The target is the bacterial 50S ribosomal protein L30: MELRRGRRRRVASKKLKLQLTRSLIGLSPKQEATVRALGLRHINQVVVHEDTATIRGMIAKVPHVLRVNHEA

The starting binder is an antibody Fv: VH: EVQLLESGGGLVQPGGSLRLSCAASGFTFEDYEMNWVRQAPGKGLEWVSSIDNDGGNTYYADSLKGRFTISRDNSKNTLYLQMNSLRAEDTAVYYCARQHVLSFLIWGQGTLVTVSS VL: QSVLTQPPSASGTPGQRVTISCTGTSSDVGDLDFVSWYQQLPGTAPKLLIYGAEFRPSGVPNRFSGSKSGTSASLAISGLRSEDFADYYCGTELYKSNTYVFGGGTRLEIK

A model of the two together, with the target as the first chain:
Amino acid sequence: MELRRGRRRRVASKKLKLQLTRSLIGLSPKQEATVRALGLRHINQVVVHEDTATIRGMIAKVPHVLRVNHEA
Amino acid sequence: EVQLLESGGGLVQPGGSLRLSCAASGFTFEDYEMNWVRQAPGKGLEWVSSIDNDGGNTYYADSLKGRFTISRDNSKNTLYLQMNSLRAEDTAVYYCARQHVLSFLIWGQGTLVTVSS
Amino acid sequence: QSVLTQPPSASGTPGQRVTISCTGTSSDVGDLDFVSWYQQLPGTAPKLLIYGAEFRPSGVPNRFSGSKSGTSASLAISGLRSEDFADYYCGTELYKSNTYVFGGGTRLEIK
């Protein structure tokens, strides 16, 4: 599904599935705290969150170490 | 409905052991980091331990000095706390809590552990 | 423990606004980006009021608000009601150790 531009939405997804794809080594203290706040502690760990503005904001701070999938 | 229910509390002598359980229902247990938090009678909250959603890492308050072991069985939707070498200062209500954004959103009702001669 | 300091008590009258402070006393606390606030009524489990310093979980009234500045955080309660007279705890992760601490708690009393 396309990235949101101009707040357009196709079909609302209630869940986001996040996977940590790189280690926490080398992240700044704030980036590491954000990854940990998402519930991720080690590489390849997977967590699920509600798709909220708060969670999306956290993802946006560390996008290059996460794989993000929408889930119903 | 999302619920956490602790059990296994009771009266135990100093130096003894006790295993607490927390049964989870109404949510996908393996998606969440879980915690134990305790509260001595008339005192404040004290964080005890946490465990990753998949059991990959465990963390403990320094005050425990290796006496407690947190574990989980995701196939049984159950969190555990093995408490050894119990002391009078371990007397408390022990809460199981589900984590959300480094905070505890869902709490059980607690189980009382009393360590007394 | 002493890592987060709260006043032991606060007081207010119904309809007023009060604030409860939570101050980090160690570099391990950081800037409190993920501070949380809990309410505990007598004989009950704690209830999360604020997470991430400022966000309310679903079902928490908007008269509860959180803010932070530097190594201090505040919980503000506006329009005080009789059910708000309870104990309040702040809490935060200690970032380097992946451990958690609560403040000592603040008892909010009717004046």

The site spans a helical face of the target (K30, A33, T34, R36, A37, T54, M58), a loop (R41, H42) and a strand (Q45 to V48). VL lies mainly against the helices, while VH reaches all three regions. Numbering is sequential along each chain, and binder residues are marked VH or VL. All structures and outcomes here come from a prediction model, so real binding may differ.

What does VL F34E, in CDR-L1, do to the starting design?

Result: A large predicted loss. VL F34 rests against target A33, T34, A37 and M58, and with glutamate the model cannot place the antibody reliably. A charge is probably costly to bury on this mostly nonpolar patch.

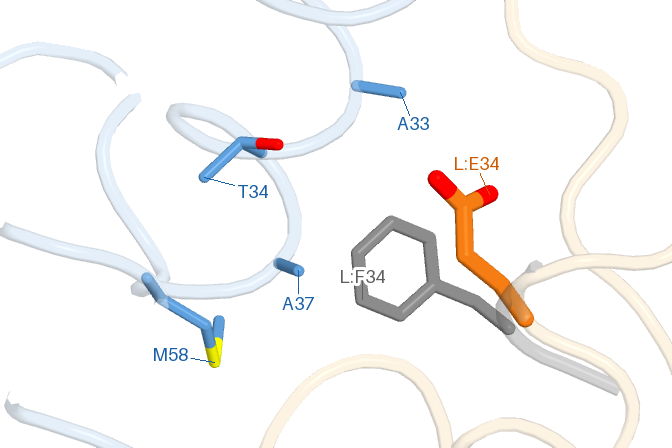
VL F34E overlaid on the earlier pose near target A33, T34, A37 and M58, with the old side chain gray, the new one orange and target residues blue. Only one of the repeated predictions is pictured each time, with dashes for its possible hydrogen bonds; only those that persist from model to model count as bonds in the text.

How does VL F34M fare together with VL Y95A in CDR-L3?

Result: The variant is far less likely to bind, by the model, and its pose is uncertain. Methionine is nonpolar but lacks the flat ring, and alanine removes a tyrosine that grazed target P29 and E32. Either edit could be responsible.

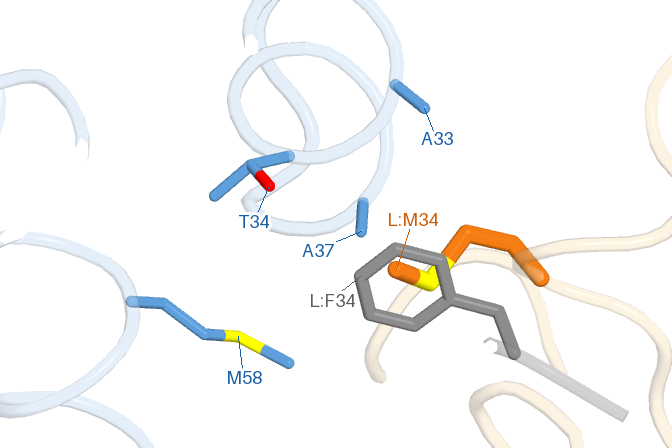
VL F34M beside target A33, T34, A37 and M58.

What follows from VH D52K in CDR-H2 with VL F55L in CDR-L2?

Result: The pair is predicted to be strongly deleterious, leaving no dependable pose. VH D52 lay against target R41, which may repel a lysine. VL F55 covered target T54, so losing that ring may also matter.

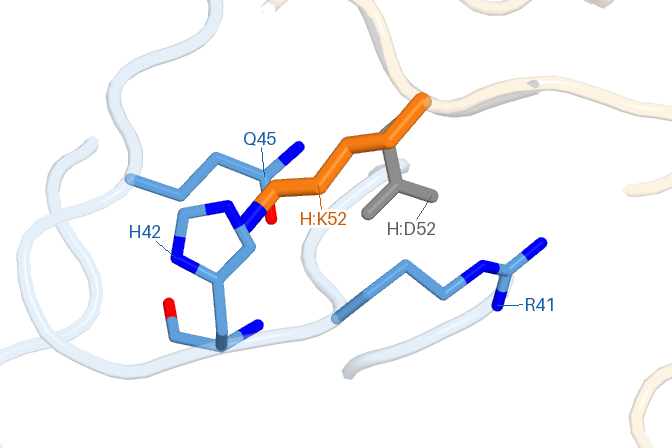
VH D52K overlaid on the earlier pose near target R41, H42 and Q45.

What about VL F34K alone?

Result: The predicted loss is large, again without a settled pose. Both charges have now fared badly here, which suggests that the patch around target A33 and A37 needs nonpolar cover.

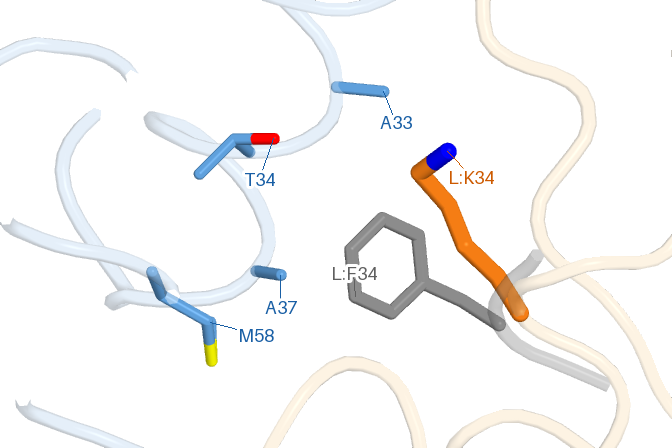
VL F34K overlaid on the earlier pose near target A33, T34, A37 and M58.

How does the model judge VH D52Q with VH V101W in CDR-H3?

Result: Binding becomes far less likely, by the model, which finds no convincing pose. Glutamine removes a negative charge beside target R41, and tryptophan may be too bulky where valine met target M58. Their effects cannot be separated.

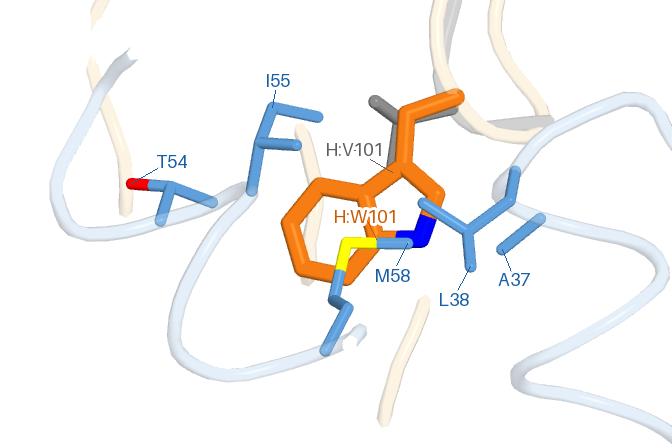
VH V101W overlaid on the earlier pose near target A37, L38, T54, I55 and M58.

What is the effect of VH D54L in CDR-H2?

Result: It is predicted to be deleterious. The aspartate hydrogen-bonded to target H42, whereas leucine makes no lasting contact. This spot probably suits a polar side chain better.

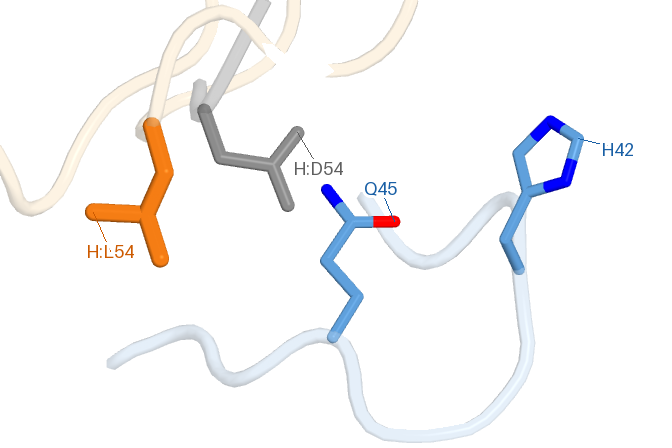
VH D54L beside target H42 and Q45.

What happens with VH Q99E in CDR-H3?

Result: A large loss is predicted. The glutamine only brushed target R41, and the glutamate forms a salt bridge with it, so the contacts do not explain the outcome. An added salt bridge is no guarantee of a gain.

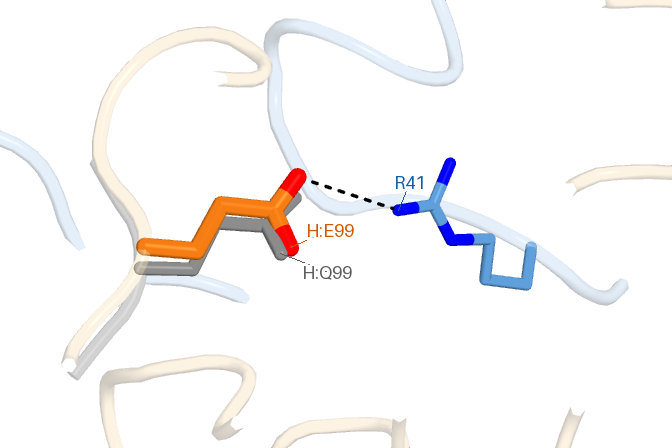
VH Q99E beside target R41.

How do VH G56R and VH N57S perform together in CDR-H2?

Result: This is a predicted gain, and the variant becomes the best design so far. Both old residues only skimmed the target loop. Now VH R56 lies against target H42 and hydrogen-bonds to it, VH S57 touches target R41, and VH D52 gains hydrogen bonds to target H42 and Q45. A closer fit around the loop may explain the gain, though neither edit can be credited alone.

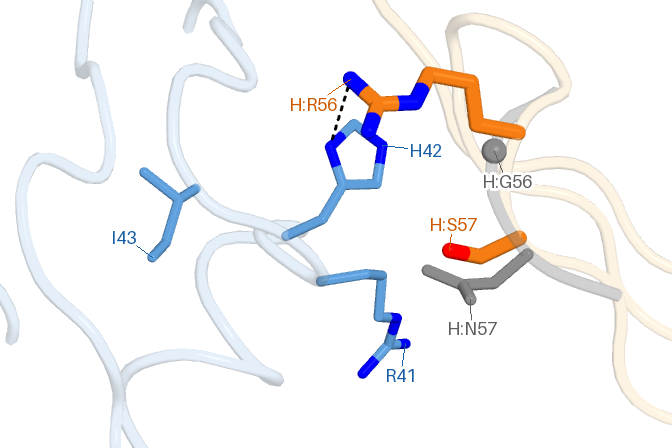
VH G56R and N57S beside target R41, H42 and I43.

On this new background, what do VH Y59H in CDR-H2 and VH V101F do?

Result: They are predicted to be strongly deleterious. Histidine gives up the tyrosine's faint contact with target R41. Phenylalanine reaches beyond target M58 to T54 and I55, but VL F55 loses its hold on T54. The larger ring may be crowding its neighbor.

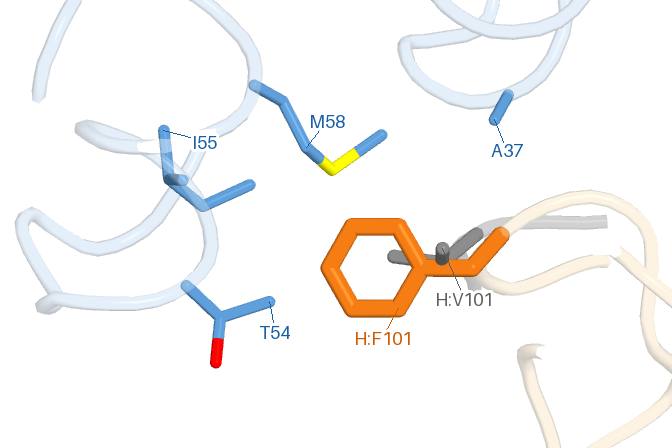
VH V101F beside target A37, T54, I55 and M58.

What comes of VH Y59L with VH L102Y in CDR-H3?

Result: The pair is predicted to be neutral and is not kept. VH Y102 covers target R36 and A37 as leucine did, while VH L59 makes no stable contact. A salt bridge from VL E93 to target R36 and a hydrogen bond from VL Y95 to target E32 disappear. Since losing VH Y59 is tolerated here, VH V101F looks the likelier cause of the previous loss.

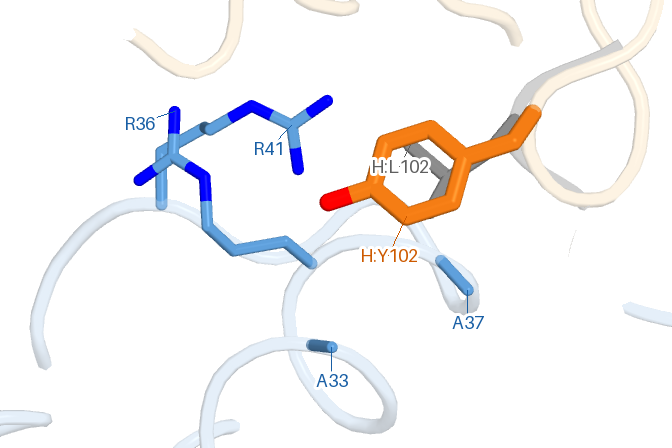
VH L102Y beside target A33, R36, A37 and R41.

How does VH G55A in CDR-H2 fare with VL N98D in CDR-L3?

Result: The variant is more likely to bind, by the model, and is now the best design so far. VL N98 hydrogen-bonded to target R36, and the aspartate forms salt bridges with both R36 and R41. VH E33 also pairs with target R36, VH D52 pairs with target R41, and VH Y59 settles against R41, although a few contacts lapse elsewhere. Charge matching is a plausible cause. VH 55 has no lasting target contact before or after, but alanine could help by shaping its loop.

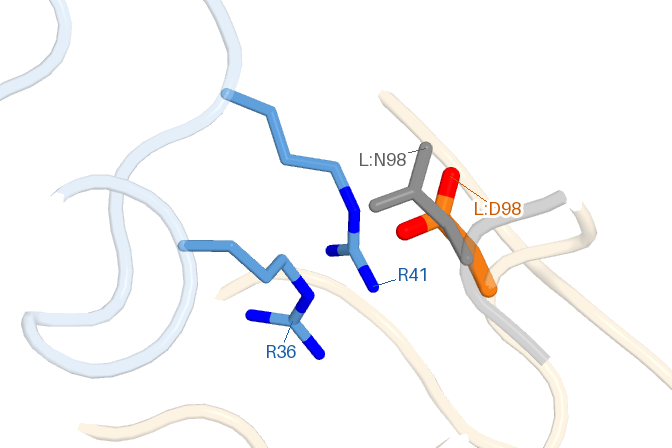
VL N98D beside target R36 and R41.

With those edits in place, what do VH D52E and VH D54W do?

Result: The model predicts a loss. Glutamate preserves the bonds to target R41 and H42, but tryptophan finds no partner where aspartate had been grazing target Q45. VH E33 loses its bridge to target R36, and VH S57 its hydrogen bond to target H42. The added bulk of either edit may unsettle this network.

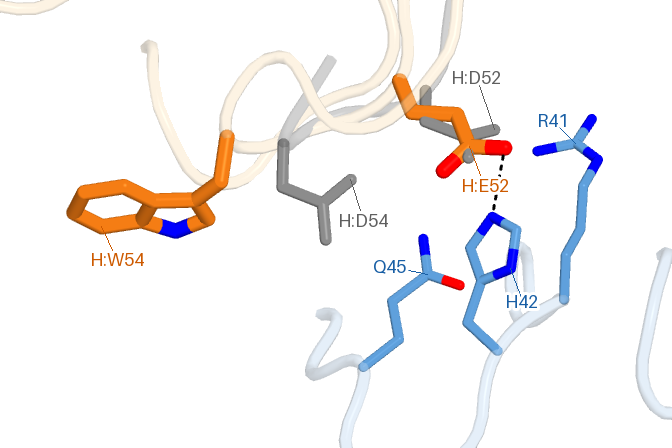
VH D52E and D54W beside target R41, H42 and Q45.

What is the outcome of VH S57T with VH L102V?

Result: Binding is far less likely, by the model. Threonine loses serine's hydrogen bond to target H42, and valine touches target A37 but no longer R36. The bridges from VH E33 to target R36 and VH D52 to target R41 also go. Valine may be too short to support this region, though the edits are not tested separately.

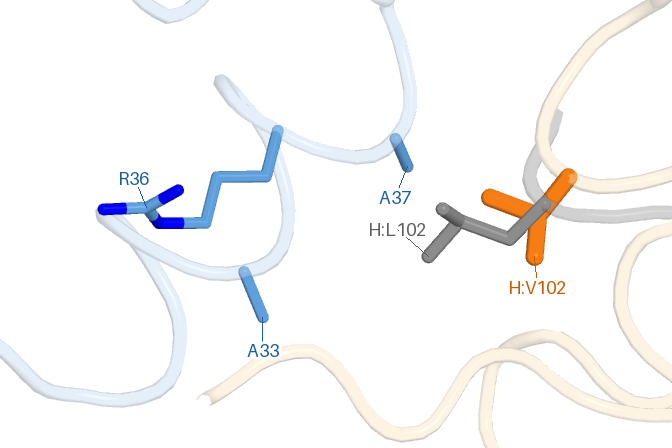
VH L102V beside target A33, R36 and A37.

How do VH R56K and VL Y95E work out?

Result: They are predicted to be deleterious. Lysine still rests on target H42. Glutamate trades the tyrosine's packing and hydrogen bond with target E32 for a salt bridge with target R36. Meanwhile, VH E33 loses its bridge to R36 and VH D52 its bridge to target R41, so the new acid may compete with existing ones.

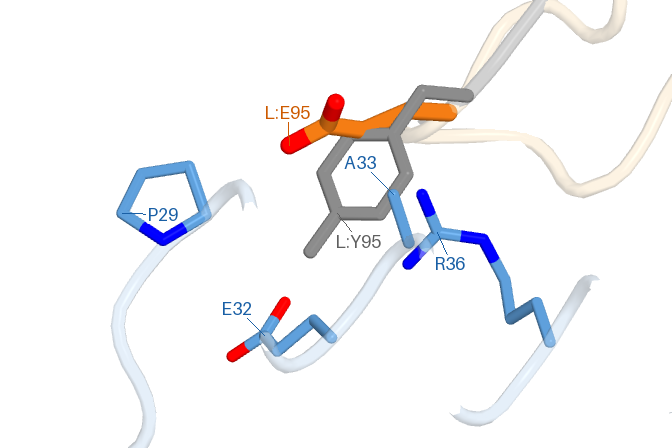
VL Y95E beside target P29, E32, A33 and R36.

What does VH D31Y do in CDR-H1?

Result: It is predicted to be beneficial and is carried into the best design so far. Aspartate touched only target V48. Tyrosine lies across target K17, V46, V47 and V48 and hydrogen-bonds to K17, while VH Y32 also comes to rest on V48. A broad ring with a polar tip appears well matched to valines bordered by a lysine.

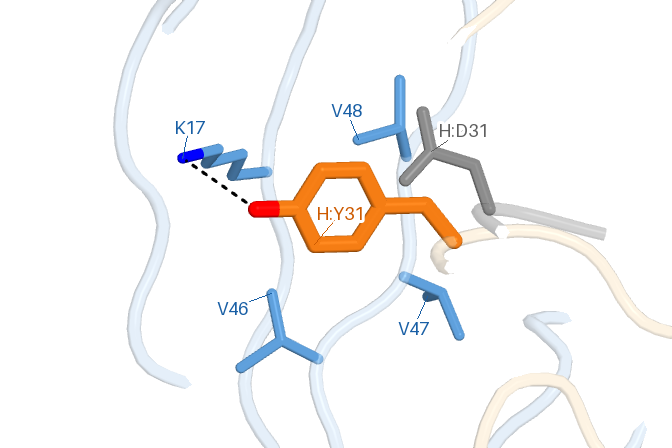
VH D31Y beside target K17, V46, V47 and V48.

What if that position then changes again, with VH Y31I?

Result: The predicted loss is large. Isoleucine reaches only target V48, and VH Y32 loses its contact there. Being nonpolar is apparently not enough, and the tyrosine's reach, its hydroxyl or both seem to matter.

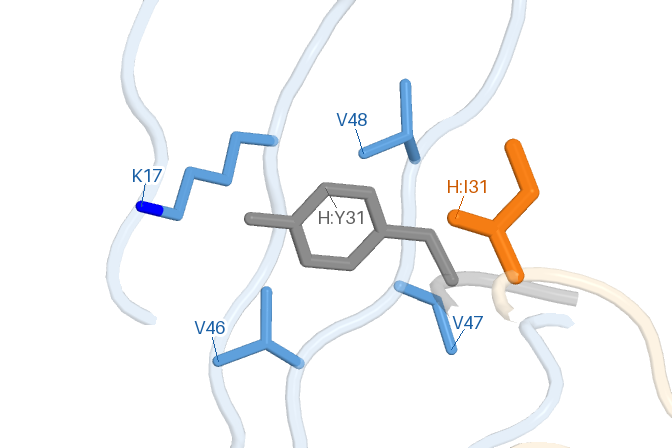
VH Y31I beside target K17, V46, V47 and V48.

What effect does VH S57G have?

Result: It is predicted to be neutral, and serine stays. The hydrogen bond to target H42 disappears, as does the bridge from VL D98 to target R36, at no evident cost. That hydrogen bond seems dispensable, which shifts suspicion for the earlier loss toward VH L102V or the added bulk of VH S57T.

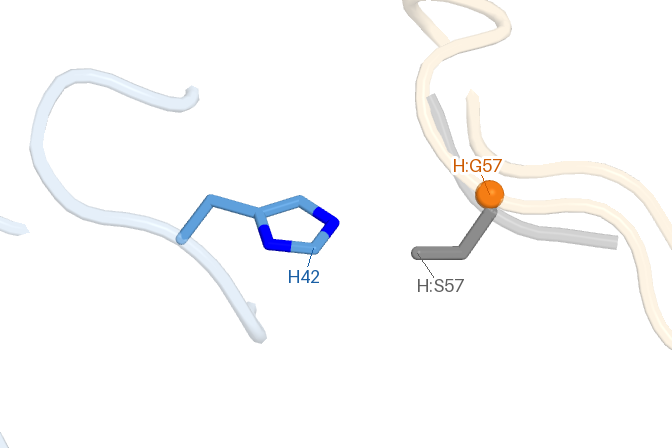
VH S57G beside target H42.

How does VH D54N fare with VH L102D?

Result: The model predicts a large loss and gives no trustworthy pose. VH D54 had only a faint contact with target Q45, whereas VH L102 lay against target R36 and A37. Placing a charge in that packed spot is the likelier cause, though no variant isolates it.

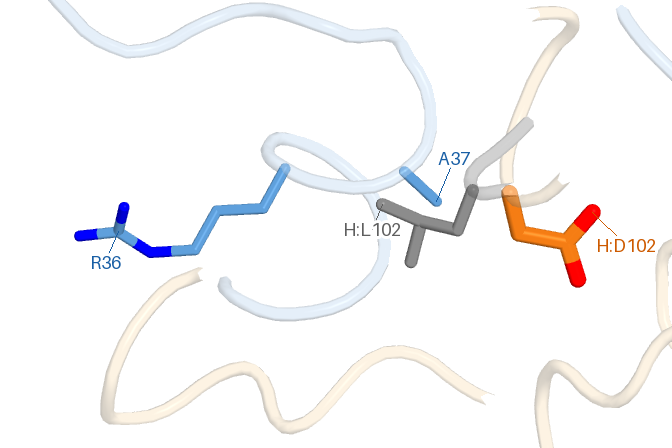
VH L102D beside target R36 and A37.

The best design overall carries VH D31Y, G55A, G56R and N57S with VL N98D. By the model, it has a confident interface and is far more likely to bind than the start.

Its sequence is: VH: EVQLLESGGGLVQPGGSLRLSCAASGFTFEYYEMNWVRQAPGKGLEWVSSIDNDARSTYYADSLKGRFTISRDNSKNTLYLQMNSLRAEDTAVYYCARQHVLSFLIWGQGTLVTVSS VL: QSVLTQPPSASGTPGQRVTISCTGTSSDVGDLDFVSWYQQLPGTAPKLLIYGAEFRPSGVPNRFSGSKSGTSASLAISGLRSEDFADYYCGTELYKSDTYVFGGGTRLEIK

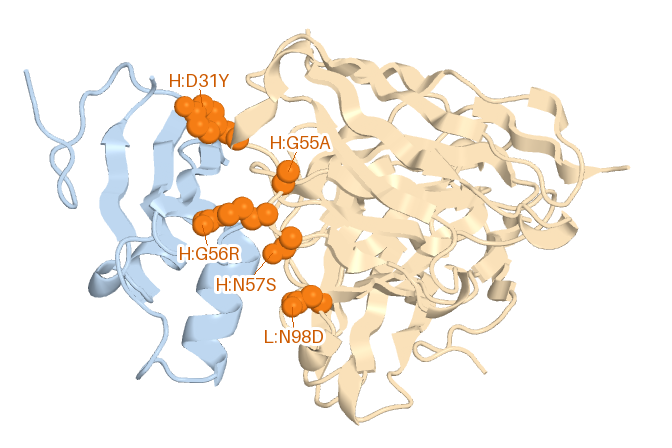
The final complex, with the target pale blue, the binder pale orange and side chains that differ from the start shown as orange spheres.

The predictions favor nonpolar cover for the target's helical face: phenylalanine at VL 34 over A33 and A37, a compact valine at VH 101 against M58, and leucine or possibly tyrosine at VH 102 over R36 and A37. VL Y51 and F55 cover target T54. On the target's strands, the preference is for tyrosine at VH 31, spanning K17 and V46 to V48, with VH N53 hydrogen-bonding nearby to target Q45 and the V46 backbone.

The target's positive charges are met by well-placed acids. VH E33, VH D52, VL E93 and VL D98 surround target R36 and R41, while VL D31 and D33 pair with target K30. Target H42 is held by VH D52, R56 and S57, though the serine appears optional.

The model disfavors either charge at VL 34, leucine at VH 54, isoleucine at VH 31 and an extra acid at VH 99. With less certainty, because the edits came in pairs, it also argues against large rings at VH 101, short or charged residues at VH 102, replacing VH D52 and putting an acid at VL 95.